# Design review: a minibinder against a STAS/SEC14 domain-containing protein

The target is a STAS/SEC14 domain-containing protein from Cytophagales.

Target sequence: MQVPSPDLFSLSYEAELSLVVGRWLQDSEDSDLYPAYRQLLAEAKAHDNCRFWLLDMRQRSWHSVAFAQWFSGLLANQVVREVGAPVFVAYLASEAHRADIESVATEATLRQAAEVEFYPYFFSDEPAARDWLHYYQTHPDQKPSIRQTSEKQRG

Starting binder: SELEELQKIDKMYEKNPDKGIKLLKKFMKKALSESSNYTPRELKFMAAFLEFQIDDLKDYFKVPDEKLEDLMEIAEKLKKAAEEKKKKEKN

The two are predicted to dock like this:
Amino acid sequence: MQVPSPDLFSLSYEAELSLVVGRWLQDSEDSDLYPAYRQLLAEAKAHDNCRFWLLDMRQRSWHSVAFAQWFSGLLANQVVREVGAPVFVAYLASEAHRADIESVATEATLRQAAEVEFYPYFFSDEPAARDWLHYYQTHPDQKPSIRQTSEKQRG
Amino acid sequence: SELEELQKIDKMYEKNPDKGIKLLKKFMKKALSESSNYTPRELKFMAAFLEFQIDDLKDYFKVPDEKLEDLMEIAEKLKKAAEEKKKKEKN
């Protein structure tokens, strides 16, 4: 199994915040996403099955509809199976990629992920993403809205 | 839809891995048979996706290698299709 180079993908655990942090440091091919994802799972499992992830994808291009359909179809189930529920993933993405994100993060796909308590939310602002993760760390009985916008999260 | 189909396949792994593998094989064979509809990049992605599913089946669900041979062959055929299609785009 390939492991992405450290120049491509940075991975760490912030123990004081109980947070797995992954950052793409440059653009890469779609096929590189799966090795990085395997590393994320391994890191989360090494830290008490951490269920709170910050993923910085601002340096990456967002990819085709085929990728999104296949990736989202299995990702939520695989993550929850390995680290438990609920899982919260804050994706940092550039505003330039919002249309691409919205084309794959439809209400239907988010409802299906929520059925297994997998909550992928998108932010353009890292402090907002971190506040969102902290909120659910401290309110374990609360669940995010199925519809997702950064405005709703703040309001 | 493909999303709904993949979700049914993944849920089947927990209930009956052999049936889940059969369904995944059928899904991926269909994708391979339609390879002309995909770009070389998309075909590479499909191969990587399948290789990841094979690893999950092997490592998490403990499926023996003998049951995964057909899926591995499909992954190799997807890579070949991507390479062949990339060559045609240069001509």

All structures here are models, and every statement about binding is a prediction drawn from them, not a measurement.

1. F52A removes a ring on binder helix 3 that rests against target Tyr34 and Arg38. The mutant is predicted to bind more weakly than the starting binder, which remains the working design. No reliable bound arrangement emerges, but alanine is probably too small to cover this surface.

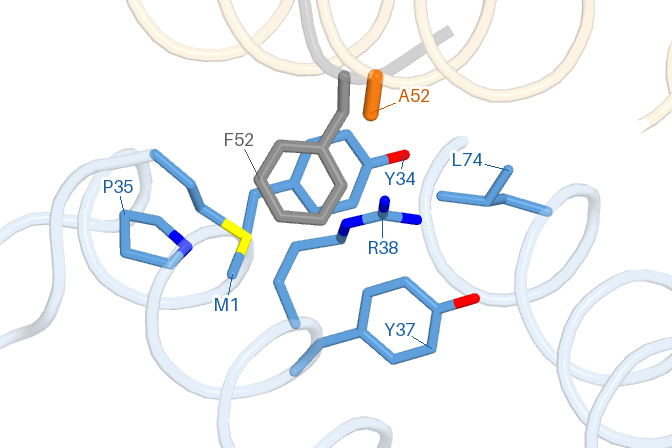
F52A beside target Tyr34 and Arg38, with the old side chain gray, the new one orange and target residues blue. The close-ups each come from a single predicted structure, whose polar contacts are dashed; some don't hold up in repeat predictions, and the text doesn't count them.

2. Q7R/M46I/A48L/F52W replaces the binder's Gln7, hydrogen-bonded to target Gln112, along with Met46 against target Trp70, Ala48 against Ser31 and Tyr34, and Phe52. Predicted binding is reduced. The model cannot place the mutant with confidence. Enlarging both 48 and 52 may crowd target Tyr34, though no mutation is isolated.

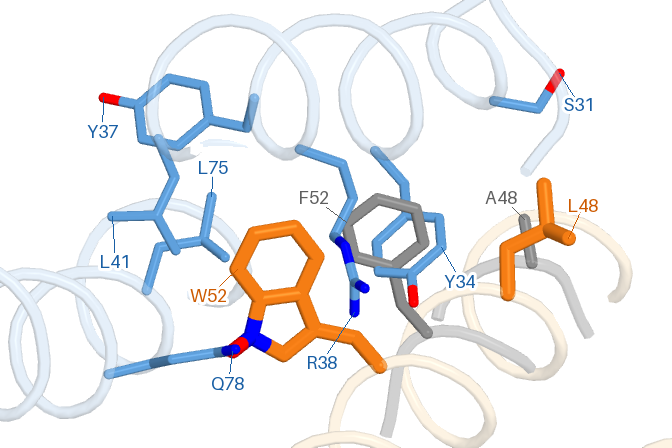
F52W and A48L with target Ser31, Tyr34 and Arg38.

3. L6W/F52L/Q53K/F61Y alters Phe52 and the binder's Leu6, which touches target Trp70 and Leu74. It also replaces Gln53, which contacts target Leu74 and hydrogen-bonds to Gln78, and Phe61, which lies on Arg81. The set is predicted to impair binding severely. Its placement is uncertain, so contacts cannot identify the cause.

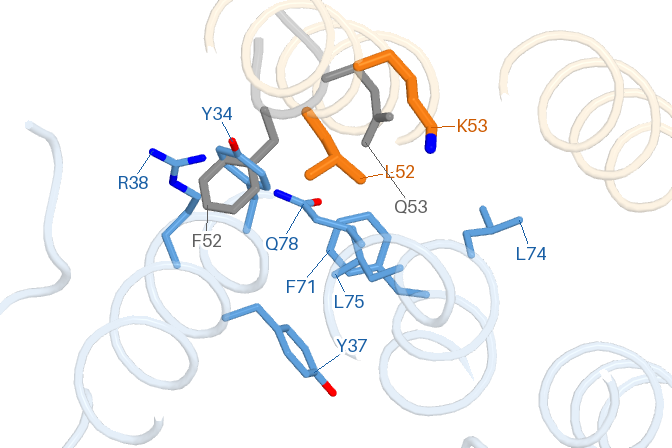
F52L and Q53K with target Tyr34, Arg38, Leu74 and Gln78.

4. F52Y adds a hydroxyl to the ring lying on target Tyr34 and Arg38. Predicted binding is essentially unchanged, and the working design keeps phenylalanine. Tyrosine preserves those contacts and also reaches target Gln78, suggesting that the ring matters and the hydroxyl is merely tolerated.

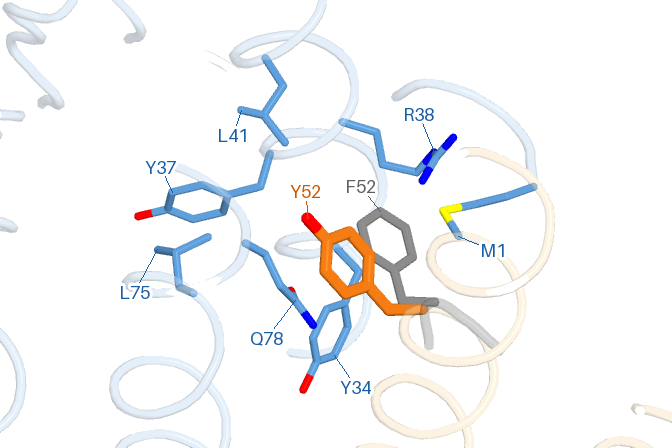
F52Y with target Tyr34, Arg38 and Gln78.

5. F61L exchanges the helix 3 ring that meets target Arg81 for a branched side chain. This is predicted to weaken binding. The modelled complex is unreliable, but a flat ring may suit arginine's planar, charged end better than leucine does.

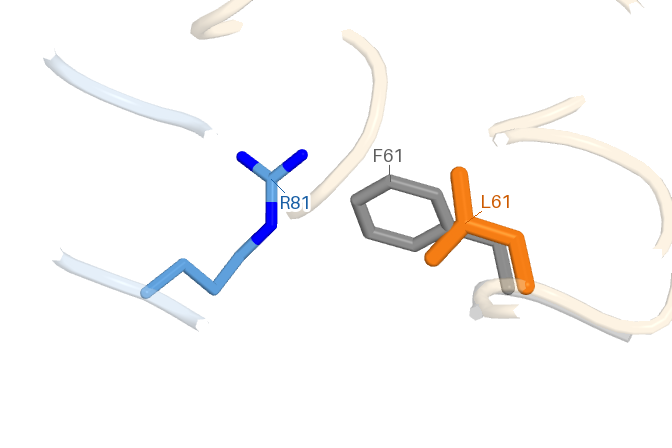
F61L with target Arg81.

6. F27M replaces a ring on binder helix 2 that contacts target Trp70. Predicted binding is reduced, and the model settles on no clear docking position. Flexible methionine may support the tryptophan, or the binder's own core, less well than a rigid ring.

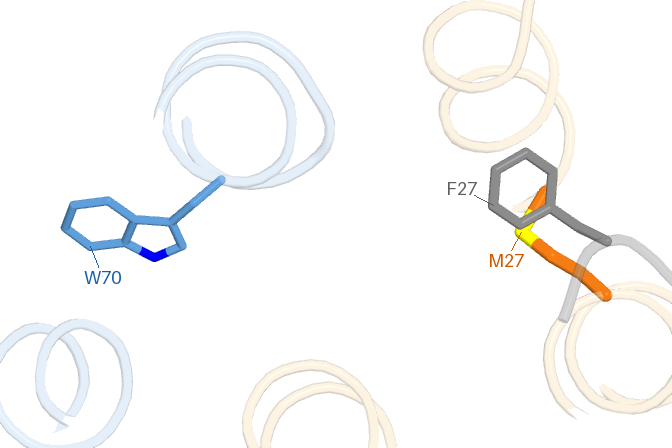
F27M with target Trp70.

7. D56Y replaces a helix 3 aspartate that forms a salt bridge with target Arg81 but sits close to the like-charged Glu82. The mutant is predicted to bind more tightly and becomes the working design. Tyr56 lies against target Gln78 and Glu82 and hydrogen-bonds to Arg81, so it probably relieves repulsion while covering more surface. On helix 1, Asp10 gains a hydrogen bond to target Gln78, Gln7 gains one to the Ser72 backbone, and Glu14 meets Arg81. Some contacts from this helix to target Trp70 and Gln112 are lost.

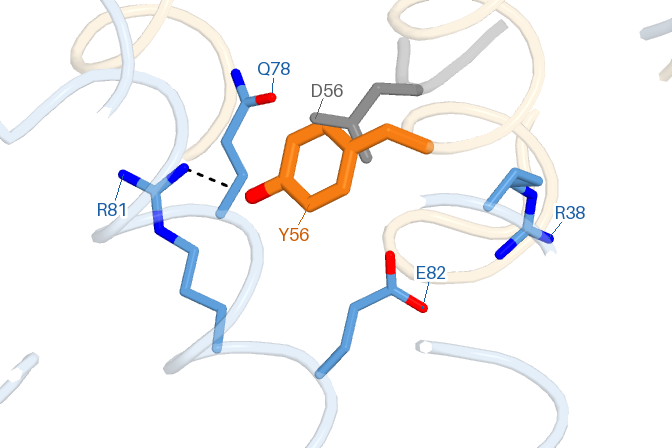
D56Y with target Gln78, Arg81 and Glu82.

8. D10Q/K44H/F52W/Y56S changes the binder's Phe52, Tyr56, Lys44 and Asp10. Lys44 pairs with target Glu29, while Asp10 touches target Leu74, hydrogen-bonds to Asn77 and Gln78, and pairs with Arg81. Predicted binding is greatly reduced. No dependable complex is obtained, and lost charge pairing and the missing ring at 56 could both contribute.

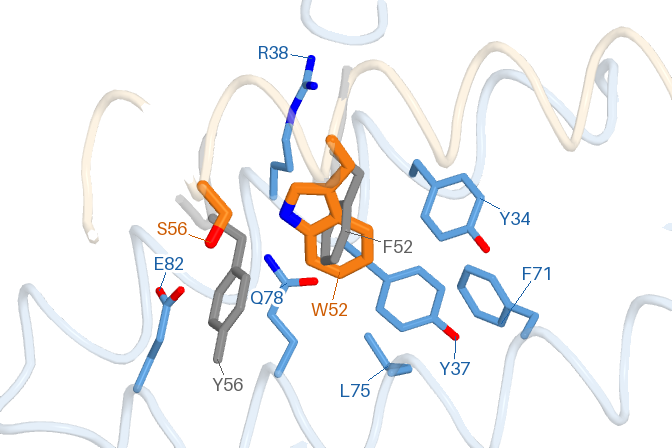
F52W and Y56S with target Tyr34, Arg38, Gln78 and Glu82.

9. L3I/L6F/D10L/F52H alters Phe52 and, on helix 1, Leu3 against target Gln69 and Ser72, Leu6 against target Leu74, and Asp10. The mutant is predicted to bind much more weakly. Its position on the target is unresolved. Leucine cannot make Asp10's side-chain hydrogen bonds and histidine is more polar than phenylalanine, but their effects cannot be separated.

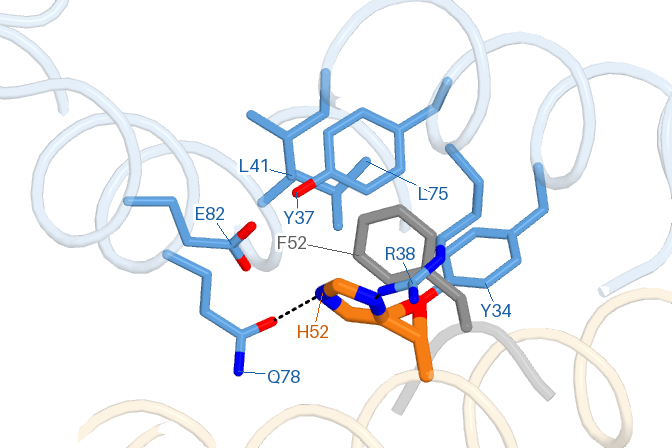
F52H with target Tyr34, Arg38 and Leu75.

10. Y13H/F52Q/D55M/Y56W replaces Phe52 and Tyr56 together with the binder's Tyr13, which grazes target Gln78, and Asp55, which forms a salt bridge with target Arg38. These mutations are predicted to weaken binding sharply. The model offers no trustworthy arrangement, although depriving Arg38 of both a ring and an acidic partner is a plausible cause.

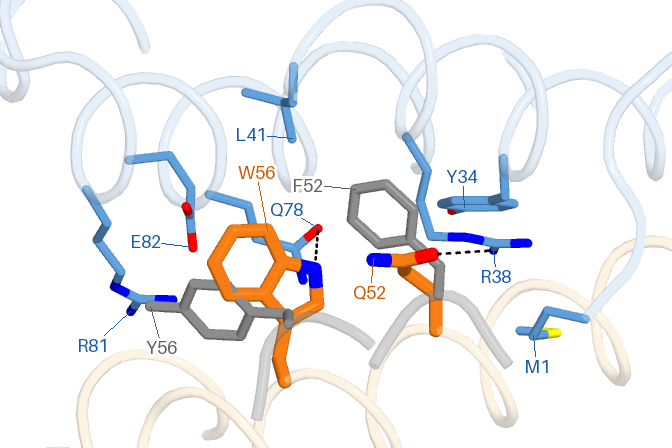
F52Q and Y56W with target Tyr34, Arg38, Arg81 and Glu82.

11. E14D/F45V/F49I/Y60L shortens the binder's Glu14, which pairs with target Arg81, and removes rings from helix 3. Phe45 touches target Asp30, Tyr34 and Ala66; Phe49 touches Tyr34, Gln69 and Leu74; and Tyr60 touches Arg81. Predicted binding is improved, and this mutant becomes the working design. Val45 now meets target Ser31 and Tyr34, Ile49 meets Tyr34 and Trp70, and both Asp14 and Leu60 stay on Arg81. Binder Arg41 reaches target His63 and binder Asp59 pairs with target Lys45, while Asp10 loses its salt bridge to Arg81. Smaller side chains may let helix 3 seat better, but the credit belongs to the whole set.

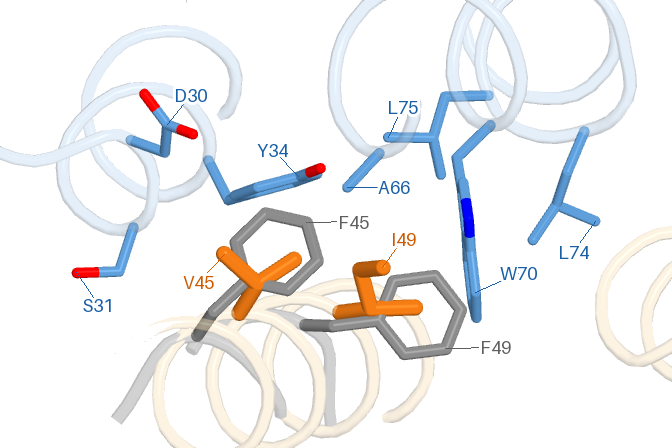
F45V and F49I with target Ser31, Tyr34 and Trp70.

12. E2Q/F52L/Y56F/K86R changes the binder's Glu2, against target Trp70, and Lys86, which only brushes target Glu29. It also replaces Tyr56 and Phe52, the latter now touching target Tyr34, Arg38, Leu41 and Leu75. Predicted binding is greatly reduced. The docking is too uncertain to interpret, though the mutant lacks both the ring at 52 and the hydroxyl at 56 that could bond to Arg81.

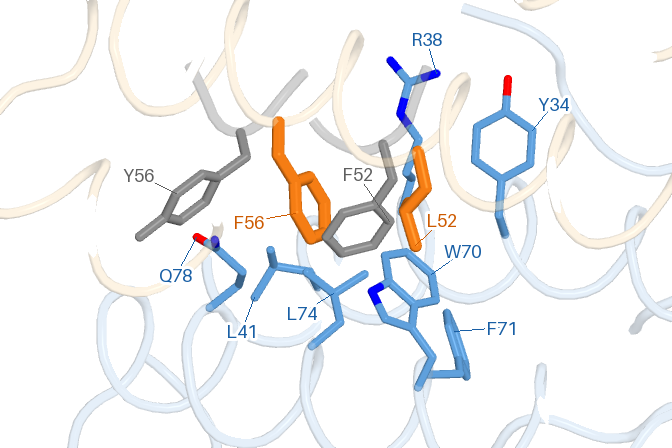
F52L and Y56F with target Tyr34, Arg38, Leu41 and Gln78.

13. Q7I/K44R/I49V/F52L replaces the binder's Gln7, now in faint contact with target Gly73 and Leu74, plus Lys44 at target Glu29, Ile49 at Tyr34 and Trp70, and Phe52. The mutant is predicted to bind far more weakly. The binder shifts, bringing Ile7 to target Gln112, Arg44 to Asp30, and Val49 to Trp70 and Leu75. Leu52 keeps target Tyr34 and Leu75 and gains Tyr37 and a backbone hydrogen bond to Gln78, but leaves Arg38 and Leu41. The new contacts apparently fail to offset these losses, the broken Glu29 salt bridge and Asp10's lost hydrogen bond to Gln78.

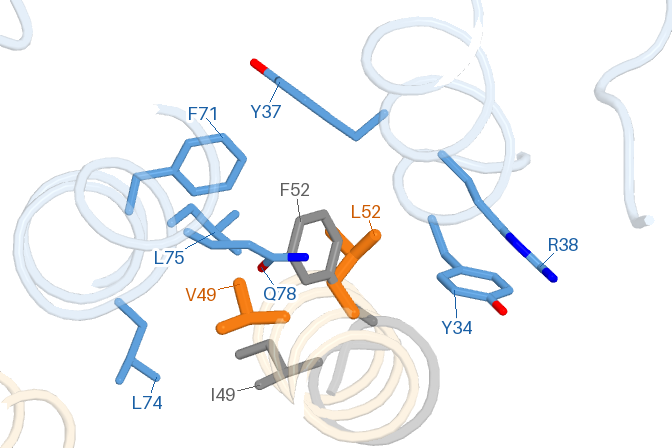
F52L and I49V with target Tyr34, Tyr37, Arg38 and Leu75.

14. Y56E puts an acid in place of the tyrosine that lies on target Gln78 and Glu82 and hydrogen-bonds to Arg81. It is predicted to impair binding heavily. Glu56 touches Gln78 and forms a salt bridge with Arg81 but leaves Glu82, while binder Asp10 trades its hydrogen bond to Gln78 for pairing with Arg81. Both acids tried at 56 fare worse than tyrosine, suggesting that a neutral ring suits this mixed-charge patch better.

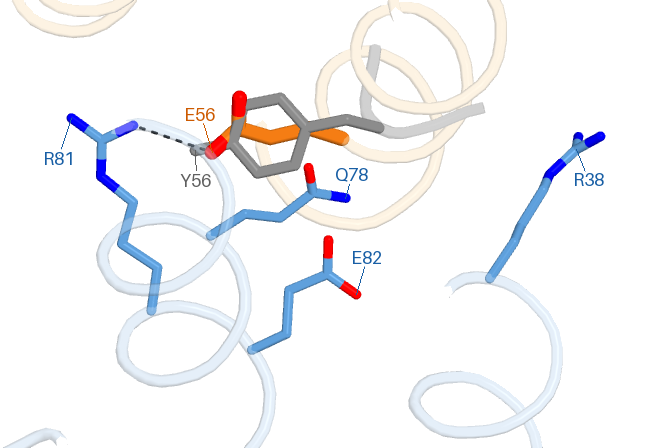
Y56E with target Gln78, Arg81 and Glu82.

15. E2F/L3Y/D14F/V45L enlarges the binder's Glu2 at target Trp70, Leu3 loosely near Gln69, Trp70 and Leu74, Asp14 paired with Arg81, and Val45 at Ser31 and Tyr34. Predicted binding falls steeply. Phe2 finds no lasting partner, Tyr3 touches target Gln69, and Leu45 keeps valine's contacts. Phe14 lies on target Arg81 without a salt bridge, and Asp10 pairs with that arginine but loses its hydrogen bond to Asn77. The added bulk seems to disturb polar contacts for little return, though no single mutation can be blamed.

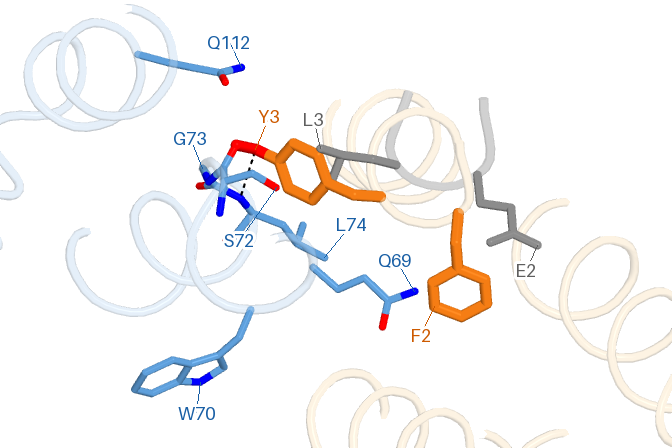
L3Y and E2F with target Gln69, Trp70 and Leu74.

16. Q7F places a ring where the binder's glutamine only skims target Gly73 and Leu74. The mutation is predicted to weaken binding greatly. Phe7 contacts target Gly73 and Gln112, and binder Asp10 pairs with Arg81, while the salt bridge from binder Asp59 to target Lys45 disappears. The ring may nudge the binder out of position, but the contacts do not explain so large a drop.

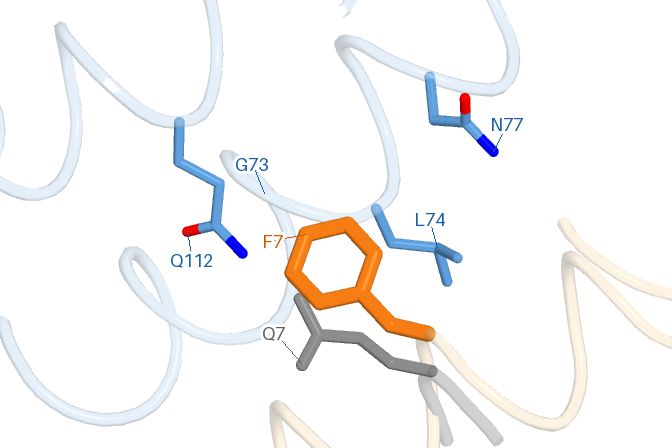
Q7F with target Gly73, Leu74 and Gln112.

The best design overall is mutant 11, which carries E14D/F45V/F49I/D56Y/Y60L relative to the start. It is predicted to bind far more tightly than the starting binder, and its interface is modelled with confidence.

Final binder: SELEELQKIDKMYDKNPDKGIKLLKKFMKKALSESSNYTPRELKVMAAILEFQIDYLKDLFKVPDEKLEDLMEIAEKLKKAAEEKKKKEKN

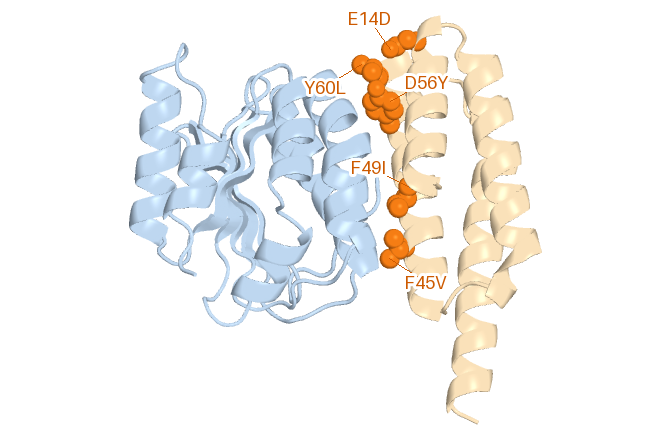
The final complex, with the target pale blue, the binder pale orange and side chains that differ from the start as orange spheres.

The predictions favor an interface carried by binder helix 3, with support from helix 1. Position 52 prefers phenylalanine or tyrosine against target Tyr34 and Arg38, and position 56 prefers tyrosine across Gln78, Arg81 and Glu82. Compact nonpolar residues suit the surface formed by target Ser31, Tyr34, Trp70 and Leu74: Val45, Ala48, Ile49 and Leu6, although none was tested alone. Phe27 and Phe61 each fare better than their single replacements, even though neither is among the final modelled contacts.

Around this center, the models favor the binder's Asp10 and Gln53 hydrogen-bonding to target Gln78, with Asp10 also reaching Asn77. The final model places binder acids at 14, 55 and 59 opposite target Arg81, Arg38 and Lys45, and binder bases at 41 and 44 opposite target Asp30 and Glu29. The predictions argue against removing the ring at 52, putting an acid at 56 or placing phenylalanine at 7, and an added salt bridge to target Arg81 is not by itself a sign of tighter predicted binding.